# Side-chain swaps in a nanobody against a DUF4351 domain protein

The target was a DUF4351 domain-containing protein from Chroococcales, and the sequence used may represent a single domain of it. The site considered here lay on helices, where aliphatic side chains were interspersed with polar and charged ones.

Target sequence: MERGKEIGELRGMERGKEIGVLEKSRDAIKTVLTVRFGEISSEIEEIIGKMTNPTILEELLKLAATANSLAEFRQSLARIQ

Starting nanobody (VHH, 114 residues): QVQLVESGGGLVQAGGSLRLSCAASGSISDFAVMGWYRQAPGKQRELVAAIYFGDIIIYADSVKGRFTLSRDNAKNTVYLQMNSLKPEDTAVYYCNVINNGQYWGQGTQVTVSS

The two are predicted to dock like this:
Amino acid sequence: MERGKEIGELRGMERGKEIGVLEKSRDAIKTVLTVRFGEISSEIEEIIGKMTNPTILEELLKLAATANSLAEFRQSLARIQ
Amino acid sequence: QVQLVESGGGLVQAGGSLRLSCAASGSISDFAVMGWYRQAPGKQRELVAAIYFGDIIIYADSVKGRFTLSRDNAKNTVYLQMNSLKPEDTAVYYCNVINNGQYWGQGTQVTVSS
């Protein structure tokens, strides 16, 4: 009874932290791309917004910082799909 | 507008250390990205280390374990401690900042002799 509710609250808190880290990573990628290359397409925003693997998001952040063009970023992003 | 002042480059023997500094006008806690890229002759500019939103720090694989990025918010400065330097680390190192635009320093030469 009380134990089940307490466990659910702890799992909810852990899930909230995971979502927060993912959202920060997605925001960082989008900000870097926007500042470097201008407005990004809704296609790219949607793909980044669906990413749930933090390791992949870290690699995308490296790519956003190093790509020579948005086309280069998009090509690399397509390989991950 | 962001102005960047780089320092700390120079000539060093392999195995040695250098510390690069990049002081920025304005508060670095407001920046989306601040860090270092490098470019060797005939090669593309590549990421070395950068700090992103919320203290996410990324290193190039070639420098992990040898280079350490840190920041001093009170001085609006980011540091790159470079240990165990190799001739392959020879390059011009550029400070990079992203906030409402992208800004680059003029570059500082690092030369590692064998």

Residues are numbered sequentially along each chain, not by an antibody scheme. All structures and effects on binding were computational predictions, and none was measured. Each variant was built on and compared with the current lead, initially the starting nanobody, which had no reliably modelled binding position. All swaps were in the nanobody.

## Tyr52Arg

Tyr52Arg, in CDR2, was predicted to weaken binding. The swap exchanged an aromatic ring for a long, positively charged side chain. Neither version could be placed reliably on the target, so no contact explained the difference, and the starting design was kept.

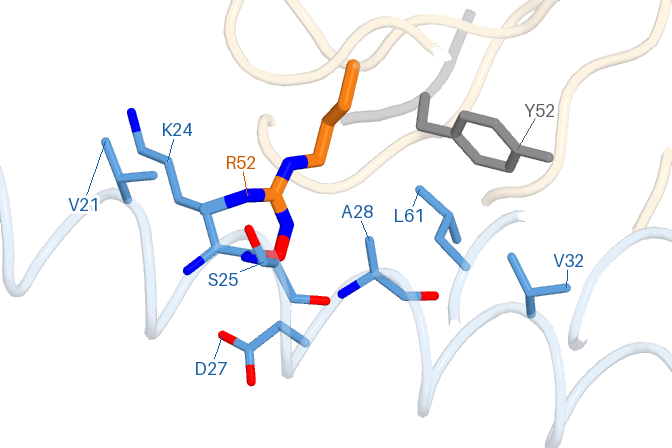
Tyr52Arg near target Ala28, Val32 and Leu61, with the old side chain in gray, the new one in orange and target residues in blue. Here and below, any dashes link polar atoms that lie close in one sampled model; a bond that most other predictions lack is treated as absent in the text.

## Asn99Ser

Asn99Ser, in CDR3, left predicted binding essentially unchanged. One small polar residue replaced another, and the nanobody's position remained uncertain. The swap was not retained.

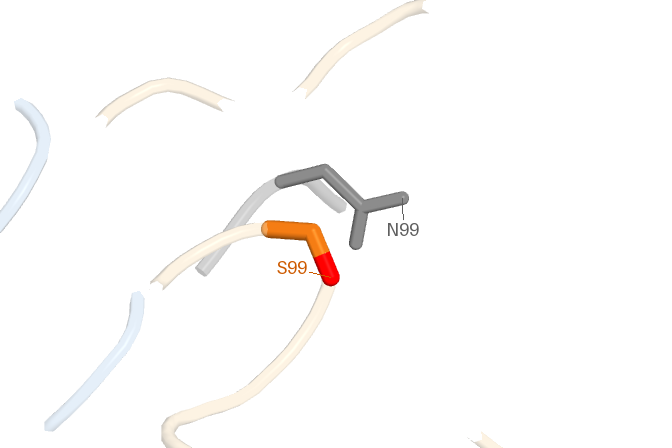
Asn99Ser, with no target residue near enough to be drawn.

## Tyr52Phe

Tyr52Phe was predicted to strengthen binding. The nanobody now took up a defined position, with Phe52 against target Leu61 and Ala65. Such nonpolar neighbours would offer little to a tyrosine hydroxyl or an arginine charge, which may explain why the bare ring fared best of the three. This variant became the current lead.

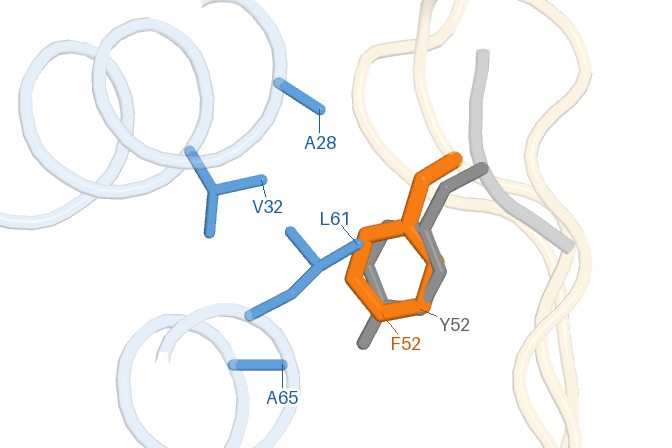
Tyr52Phe with target Ala28, Val32, Leu61 and Ala65.

## Phe53Thr and Ile98Met

Phe53Thr in CDR2 and Ile98Met in CDR3 together gave a predicted gain. Phe53 had rested on target Asp27 and Ala28, whereas the smaller threonine met only Ala28. Met98 kept the isoleucine's contacts with target Val35 and Arg36 and also reached Val32, plausibly because its unbranched chain is longer and more flexible. The two contributions could not be separated, and both swaps were carried forward.

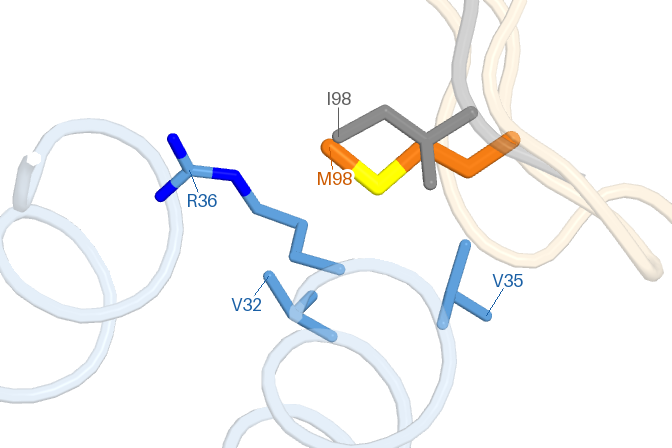
Ile98Met with target Val32, Val35 and Arg36.

## Met98Asp and Gln102Asp

The CDR3 swaps Met98Asp and Gln102Asp were predicted to impair binding severely. Met98 had covered target Val32, Val35 and Arg36, and Gln102 had grazed the last two, but the variant could no longer be placed reliably. Although Arg36 offered an opposite charge, a short carboxylate at position 98 would be a poor partner for the valines. The pair was discarded.

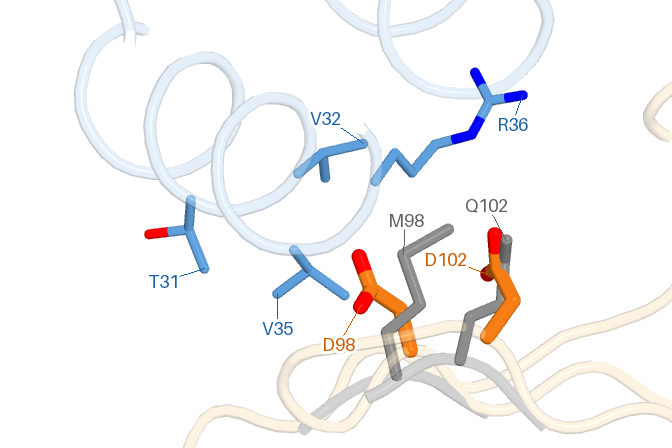
Met98Asp and Gln102Asp laid onto the earlier design's pose, near target Val32, Val35 and Arg36.

## Ile56Trp and Asn99Val

Ile56Trp in CDR2, combined with Asn99Val, produced a large predicted loss. Ile56 had fitted against target Lys24, Ser25 and Leu61, while Asn99 had only brushed Val35. The variant had no dependable binding position and was dropped. The bulky indole may not have fitted the isoleucine's space, though the valine could also have contributed.

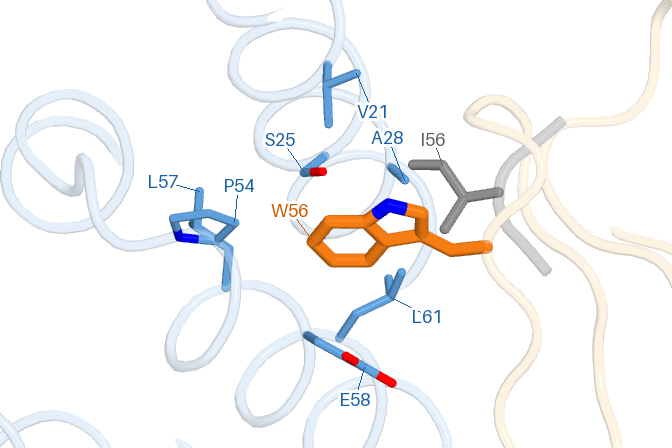
Ile56Trp near target Val21, Ser25, Ala28 and Leu61.

## Val33Asn and Thr53Ser

Val33Asn in CDR1, with Thr53Ser, made no appreciable difference to predicted binding. Position 33 traded a faint contact with target Val32 for one with Thr31. Lacking threonine's methyl group, Ser53 only skimmed target Ala28 and Lys24, while nanobody Asp55 formed a salt bridge with Lys24. The ion pair may have offset the looser packing. Neither swap was kept.

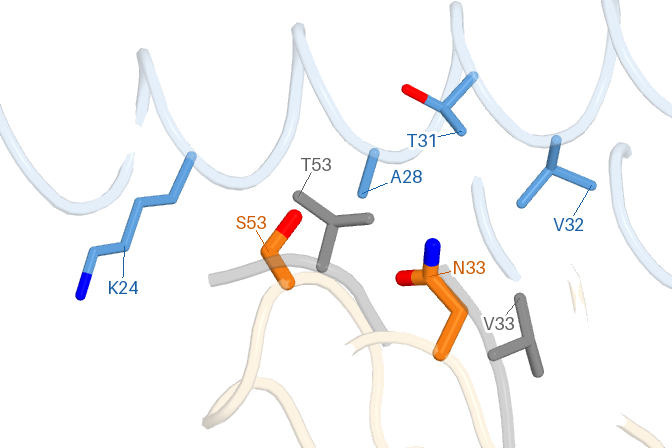
Thr53Ser and Val33Asn with target Lys24, Ala28, Thr31 and Val32.

## Ala32Thr

Ala32Thr, in CDR1, was predicted to weaken binding. The alanine had made marginal contact with target Thr31, and the larger threonine sat firmly against it. Added contact was therefore no guarantee of improvement, perhaps because the branched side chain crowded the loop. Ala32 was retained.

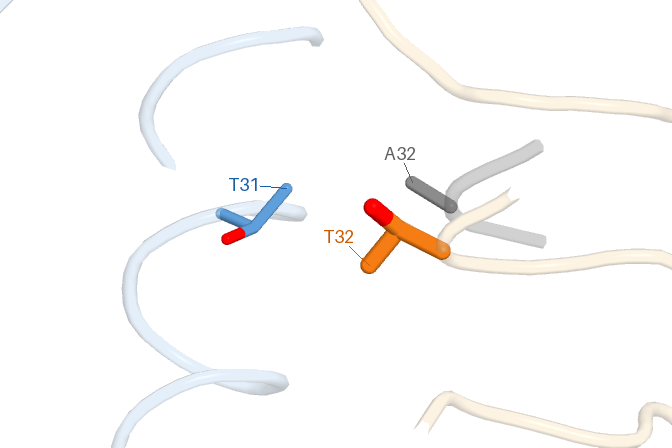
Ala32Thr beside target Thr31.

## Gly54Pro and Tyr59Ser

A large predicted loss followed the CDR2 swaps Gly54Pro and Tyr59Ser. Gly54 and Tyr59 had only lightly touched target Lys24 and Lys62, respectively, yet the variant lost its defined position. Proline forbids many backbone angles open to glycine, and serine removes an entire ring, so either might have disturbed the loop. The current lead stood.

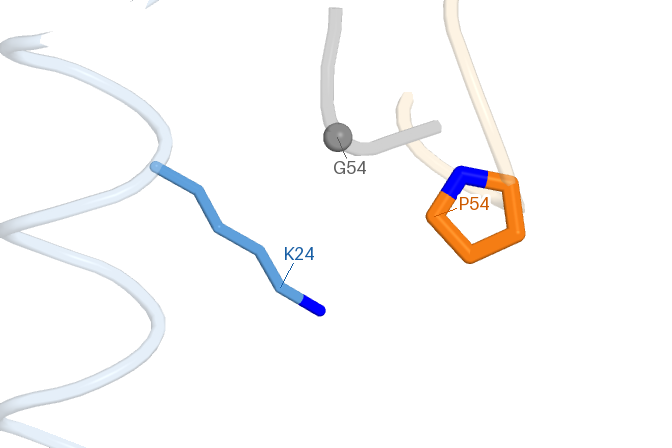
Gly54Pro laid onto the earlier design's pose, near target Lys24.

## Gly54Trp and Gly101Thr

Gly54Trp, paired with Gly101Thr in CDR3, was predicted to impair binding. Trp54 lay against target Lys24, which the glycine had scarcely reached, and position 101 remained at the fringe of Val35. However, nanobody Phe52 lost its contact with target Ala65, and Thr53 its contact with Ala28. The new bulk may have shifted CDR2 at the expense of existing packing. Both swaps were set aside.

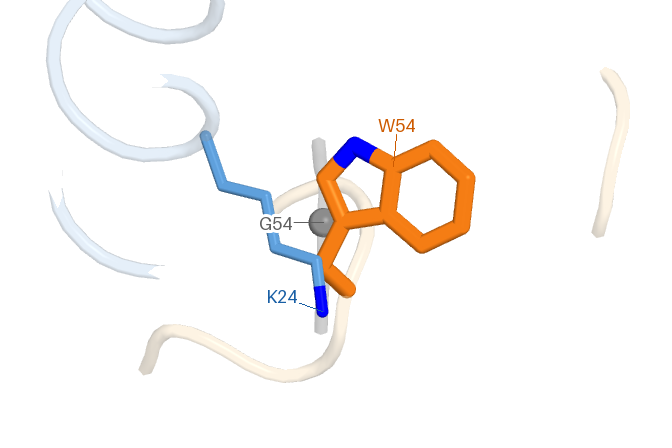
Gly54Trp beside target Lys24.

## Asp30Ser and Ile58Val

Asp30Ser in CDR1 and Ile58Val in CDR2 were predicted to improve binding. Position 30 had no persistent target contact in either form. Ile58 had met target Glu58, Leu61 and Lys62, and the shorter valine gave up Leu61, while nanobody framework residue Lys64 gained a salt bridge with Glu58. The smaller side chain may have let these charges approach, although an indirect effect of Ser30 was not excluded. The variant became the current lead.

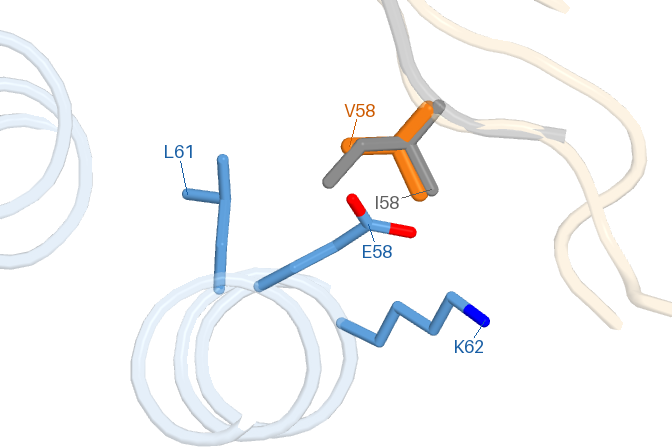
Ile58Val with target Glu58, Leu61 and Lys62.

## Thr53His and Ile56Trp

Thr53His with Ile56Trp was predicted to weaken binding sharply. His53 left target Ala28 and only grazed Lys24. Trp56 replaced the isoleucine's close fit against Lys24 and Ser25 with glancing contacts to Ser25 and Leu61. Nanobody Phe52 exchanged target Ala65 for Ala28, and framework Tyr37 settled on Ala65. The larger rings appeared to have displaced CDR2, and the pair was rejected.

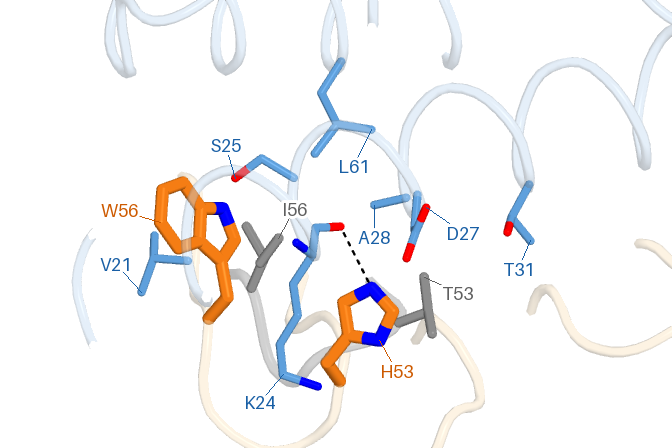
Ile56Trp and Thr53His near target Lys24, Ser25, Ala28 and Leu61.

## Thr53Ser and Gly101Asp

Thr53Ser and Gly101Asp gave a predicted loss. Serine again loosened the contact with target Ala28, and Asp101, like the glycine, hardly reached Val35. The variant fell behind even though nanobody Asp55 paired with target Lys24 and Tyr59 gained a backbone hydrogen bond to Lys62. Since Ser53 had been tolerated in an earlier pairing, suspicion fell on the aspartate, but the lead had also changed since then. Neither swap was adopted.

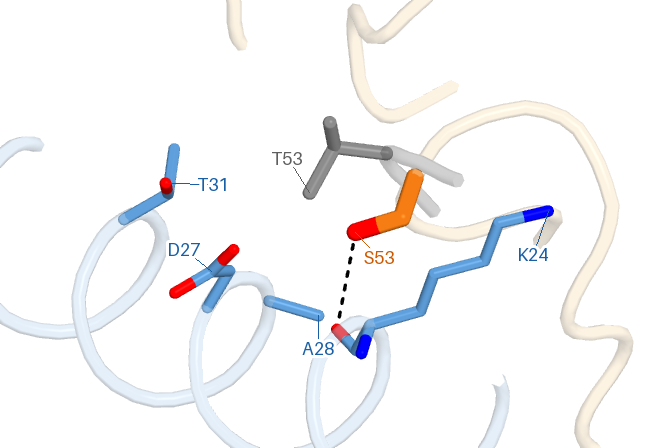
Thr53Ser with target Lys24, Asp27, Ala28 and Thr31.

## Val58Leu and Met98Phe

Val58Leu and Met98Phe were predicted to impair binding greatly. Leu58 added target Leu61 to the valine's contacts, Phe98 met Val32, Val35 and Arg36 as methionine had, and nanobody Ala32 closed on target Thr31. The salt bridge from nanobody Lys64 to target Glu58 disappeared, consistent with its needing a small residue at nanobody position 58. The rigid ring at 98 may also have fitted less well. The current lead was unchanged.

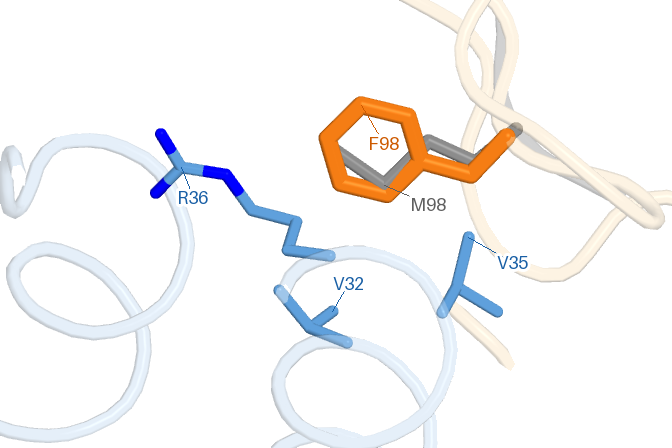
Met98Phe with target Val32, Val35 and Arg36.

## Thr53Phe and Met98Ile

Thr53Phe and Met98Ile, which restored two starting residues, caused a large predicted loss. Phe53 spread beyond target Ala28 to Lys24 and Asp27, putting a nonpolar ring beside charged groups. Ile98 touched Val32 and Val35 but, unlike methionine, missed Arg36. The result supported keeping Thr53 and Met98, again without showing which mattered more.

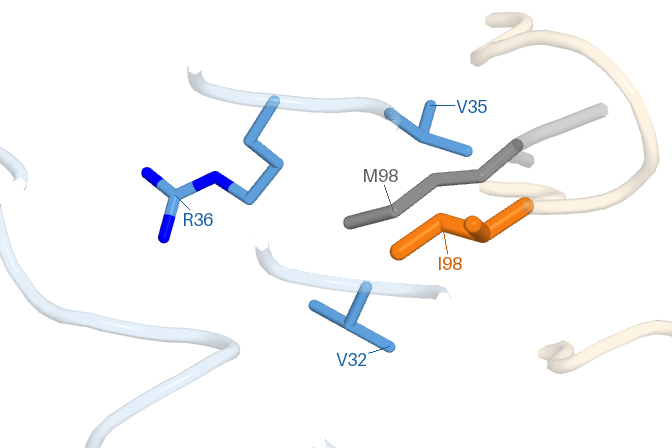
Met98Ile with target Val32, Val35 and Arg36.

## Tyr59Arg and Gly101Phe

Tyr59Arg together with Gly101Phe was predicted to weaken binding substantially. Before and after, position 59 made only slight contact with target Lys62, and position 101 with Val35, so the contacts did not explain the result. Repulsion between arginine and Lys62 was one possibility. The variant was dropped.

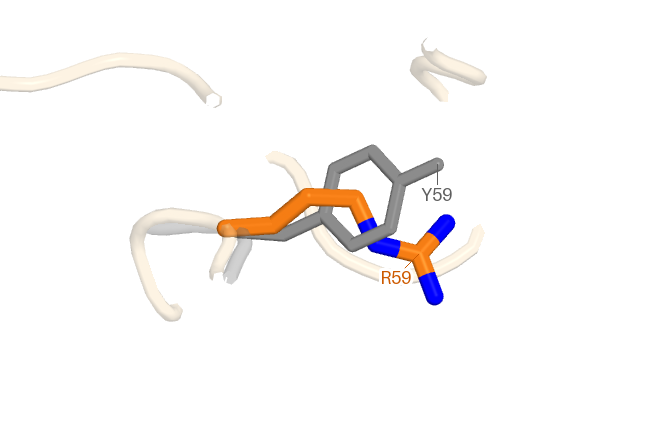
Tyr59Arg, with no target residue close enough to appear.

## Phe31Asn and Gln102Glu

Phe31Asn in CDR1 and Gln102Glu were predicted to strengthen binding. Neither residue at position 31 engaged the target consistently. Gln102 had only brushed target Val35 and Arg36, whereas the similarly sized but negative glutamate lay against Arg36 and formed a salt bridge with it. This was the likelier source of the gain, though it was not tested alone. Both swaps entered the current lead.

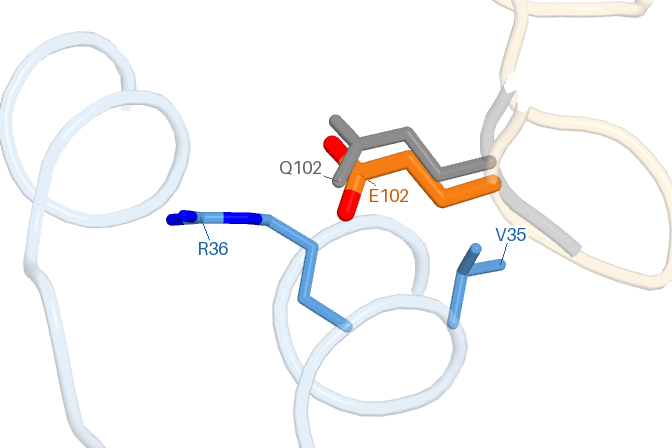
Gln102Glu with target Val35 and Arg36.

## Val33Pro and Gly101Lys

Val33Pro and Gly101Lys yielded a predicted gain. Position 33 had no lasting target contact before or after, and Lys101 stayed at the margin of target Val35. Elsewhere, nanobody Met98 extended its reach to target Ala65, while Tyr37 lost a hydrogen bond to that residue's backbone. Proline may have stiffened CDR1, but the swapped residues' own contacts offered no explanation. Both swaps were kept.

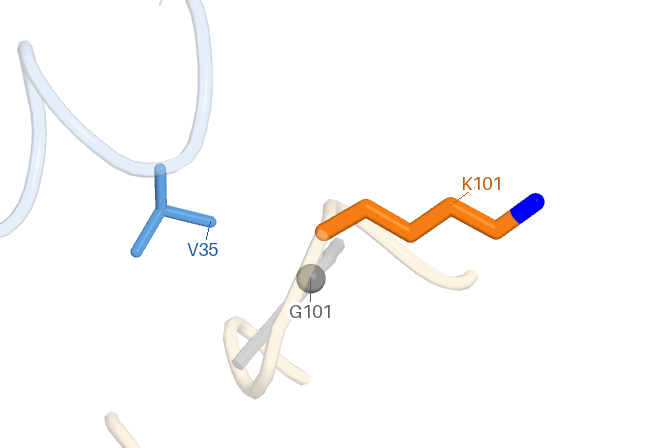
Gly101Lys beside target Val35.

## The resulting design

The Val33Pro and Gly101Lys variant was the best overall, with a confidently modelled interface and a large predicted gain over the start. It carried Asp30Ser, Phe31Asn, Val33Pro, Tyr52Phe, Phe53Thr, Ile58Val, Ile98Met, Gly101Lys and Gln102Glu.

Final sequence: QVQLVESGGGLVQAGGSLRLSCAASGSISSNAPMGWYRQAPGKQRELVAAIFTGDIIVYADSVKGRFTLSRDNAKNTVYLQMNSLKPEDTAVYYCNVMNNKEYWGQGTQVTVSS

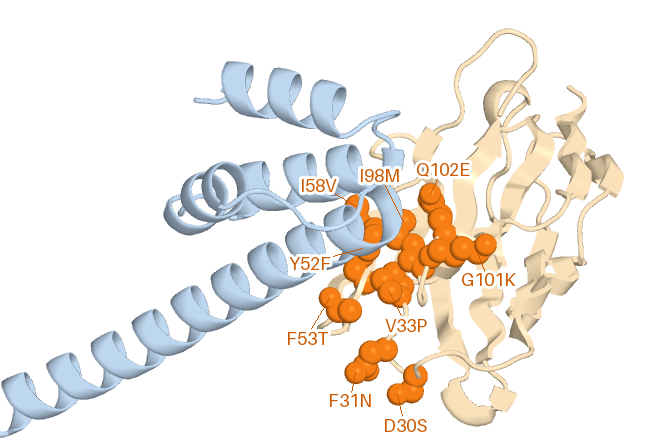
The final complex, with the target in pale blue, the nanobody in pale orange and side chains that differ from the start as orange spheres.

## What the predictions favor against this target

The predictions favored a nonpolar centre. A ring without a hydroxyl, nanobody Phe52, covered target Val32, Leu61 and Ala65. The flexible Met98 spanned target Val32, Val35, Arg36 and Ala65, and framework Tyr37 also rested on Ala65. Compact aliphatic residues suited the flanks, with Ile56 against target Lys24 and Ser25, and Val58 against Glu58 and Lys62.

Around this centre, the models favored complementary charges. Nanobody Glu102 paired with target Arg36, framework Asp61 with target Lys62, and framework Lys64 with target Glu58, although Lys64 also lay near the like charge of Lys62.

The predictions argued against arginine or tyrosine at nanobody position 52 and threonine at 32. Losses also accompanied rings at 53, 54 or 56, leucine at 58, replacement of Tyr59, and aspartate, phenylalanine or isoleucine at 98, though these were seen only in paired swaps. Bulk added merely to increase contact was generally disfavored, whereas side chains that matched their neighbours in size and charge fared better.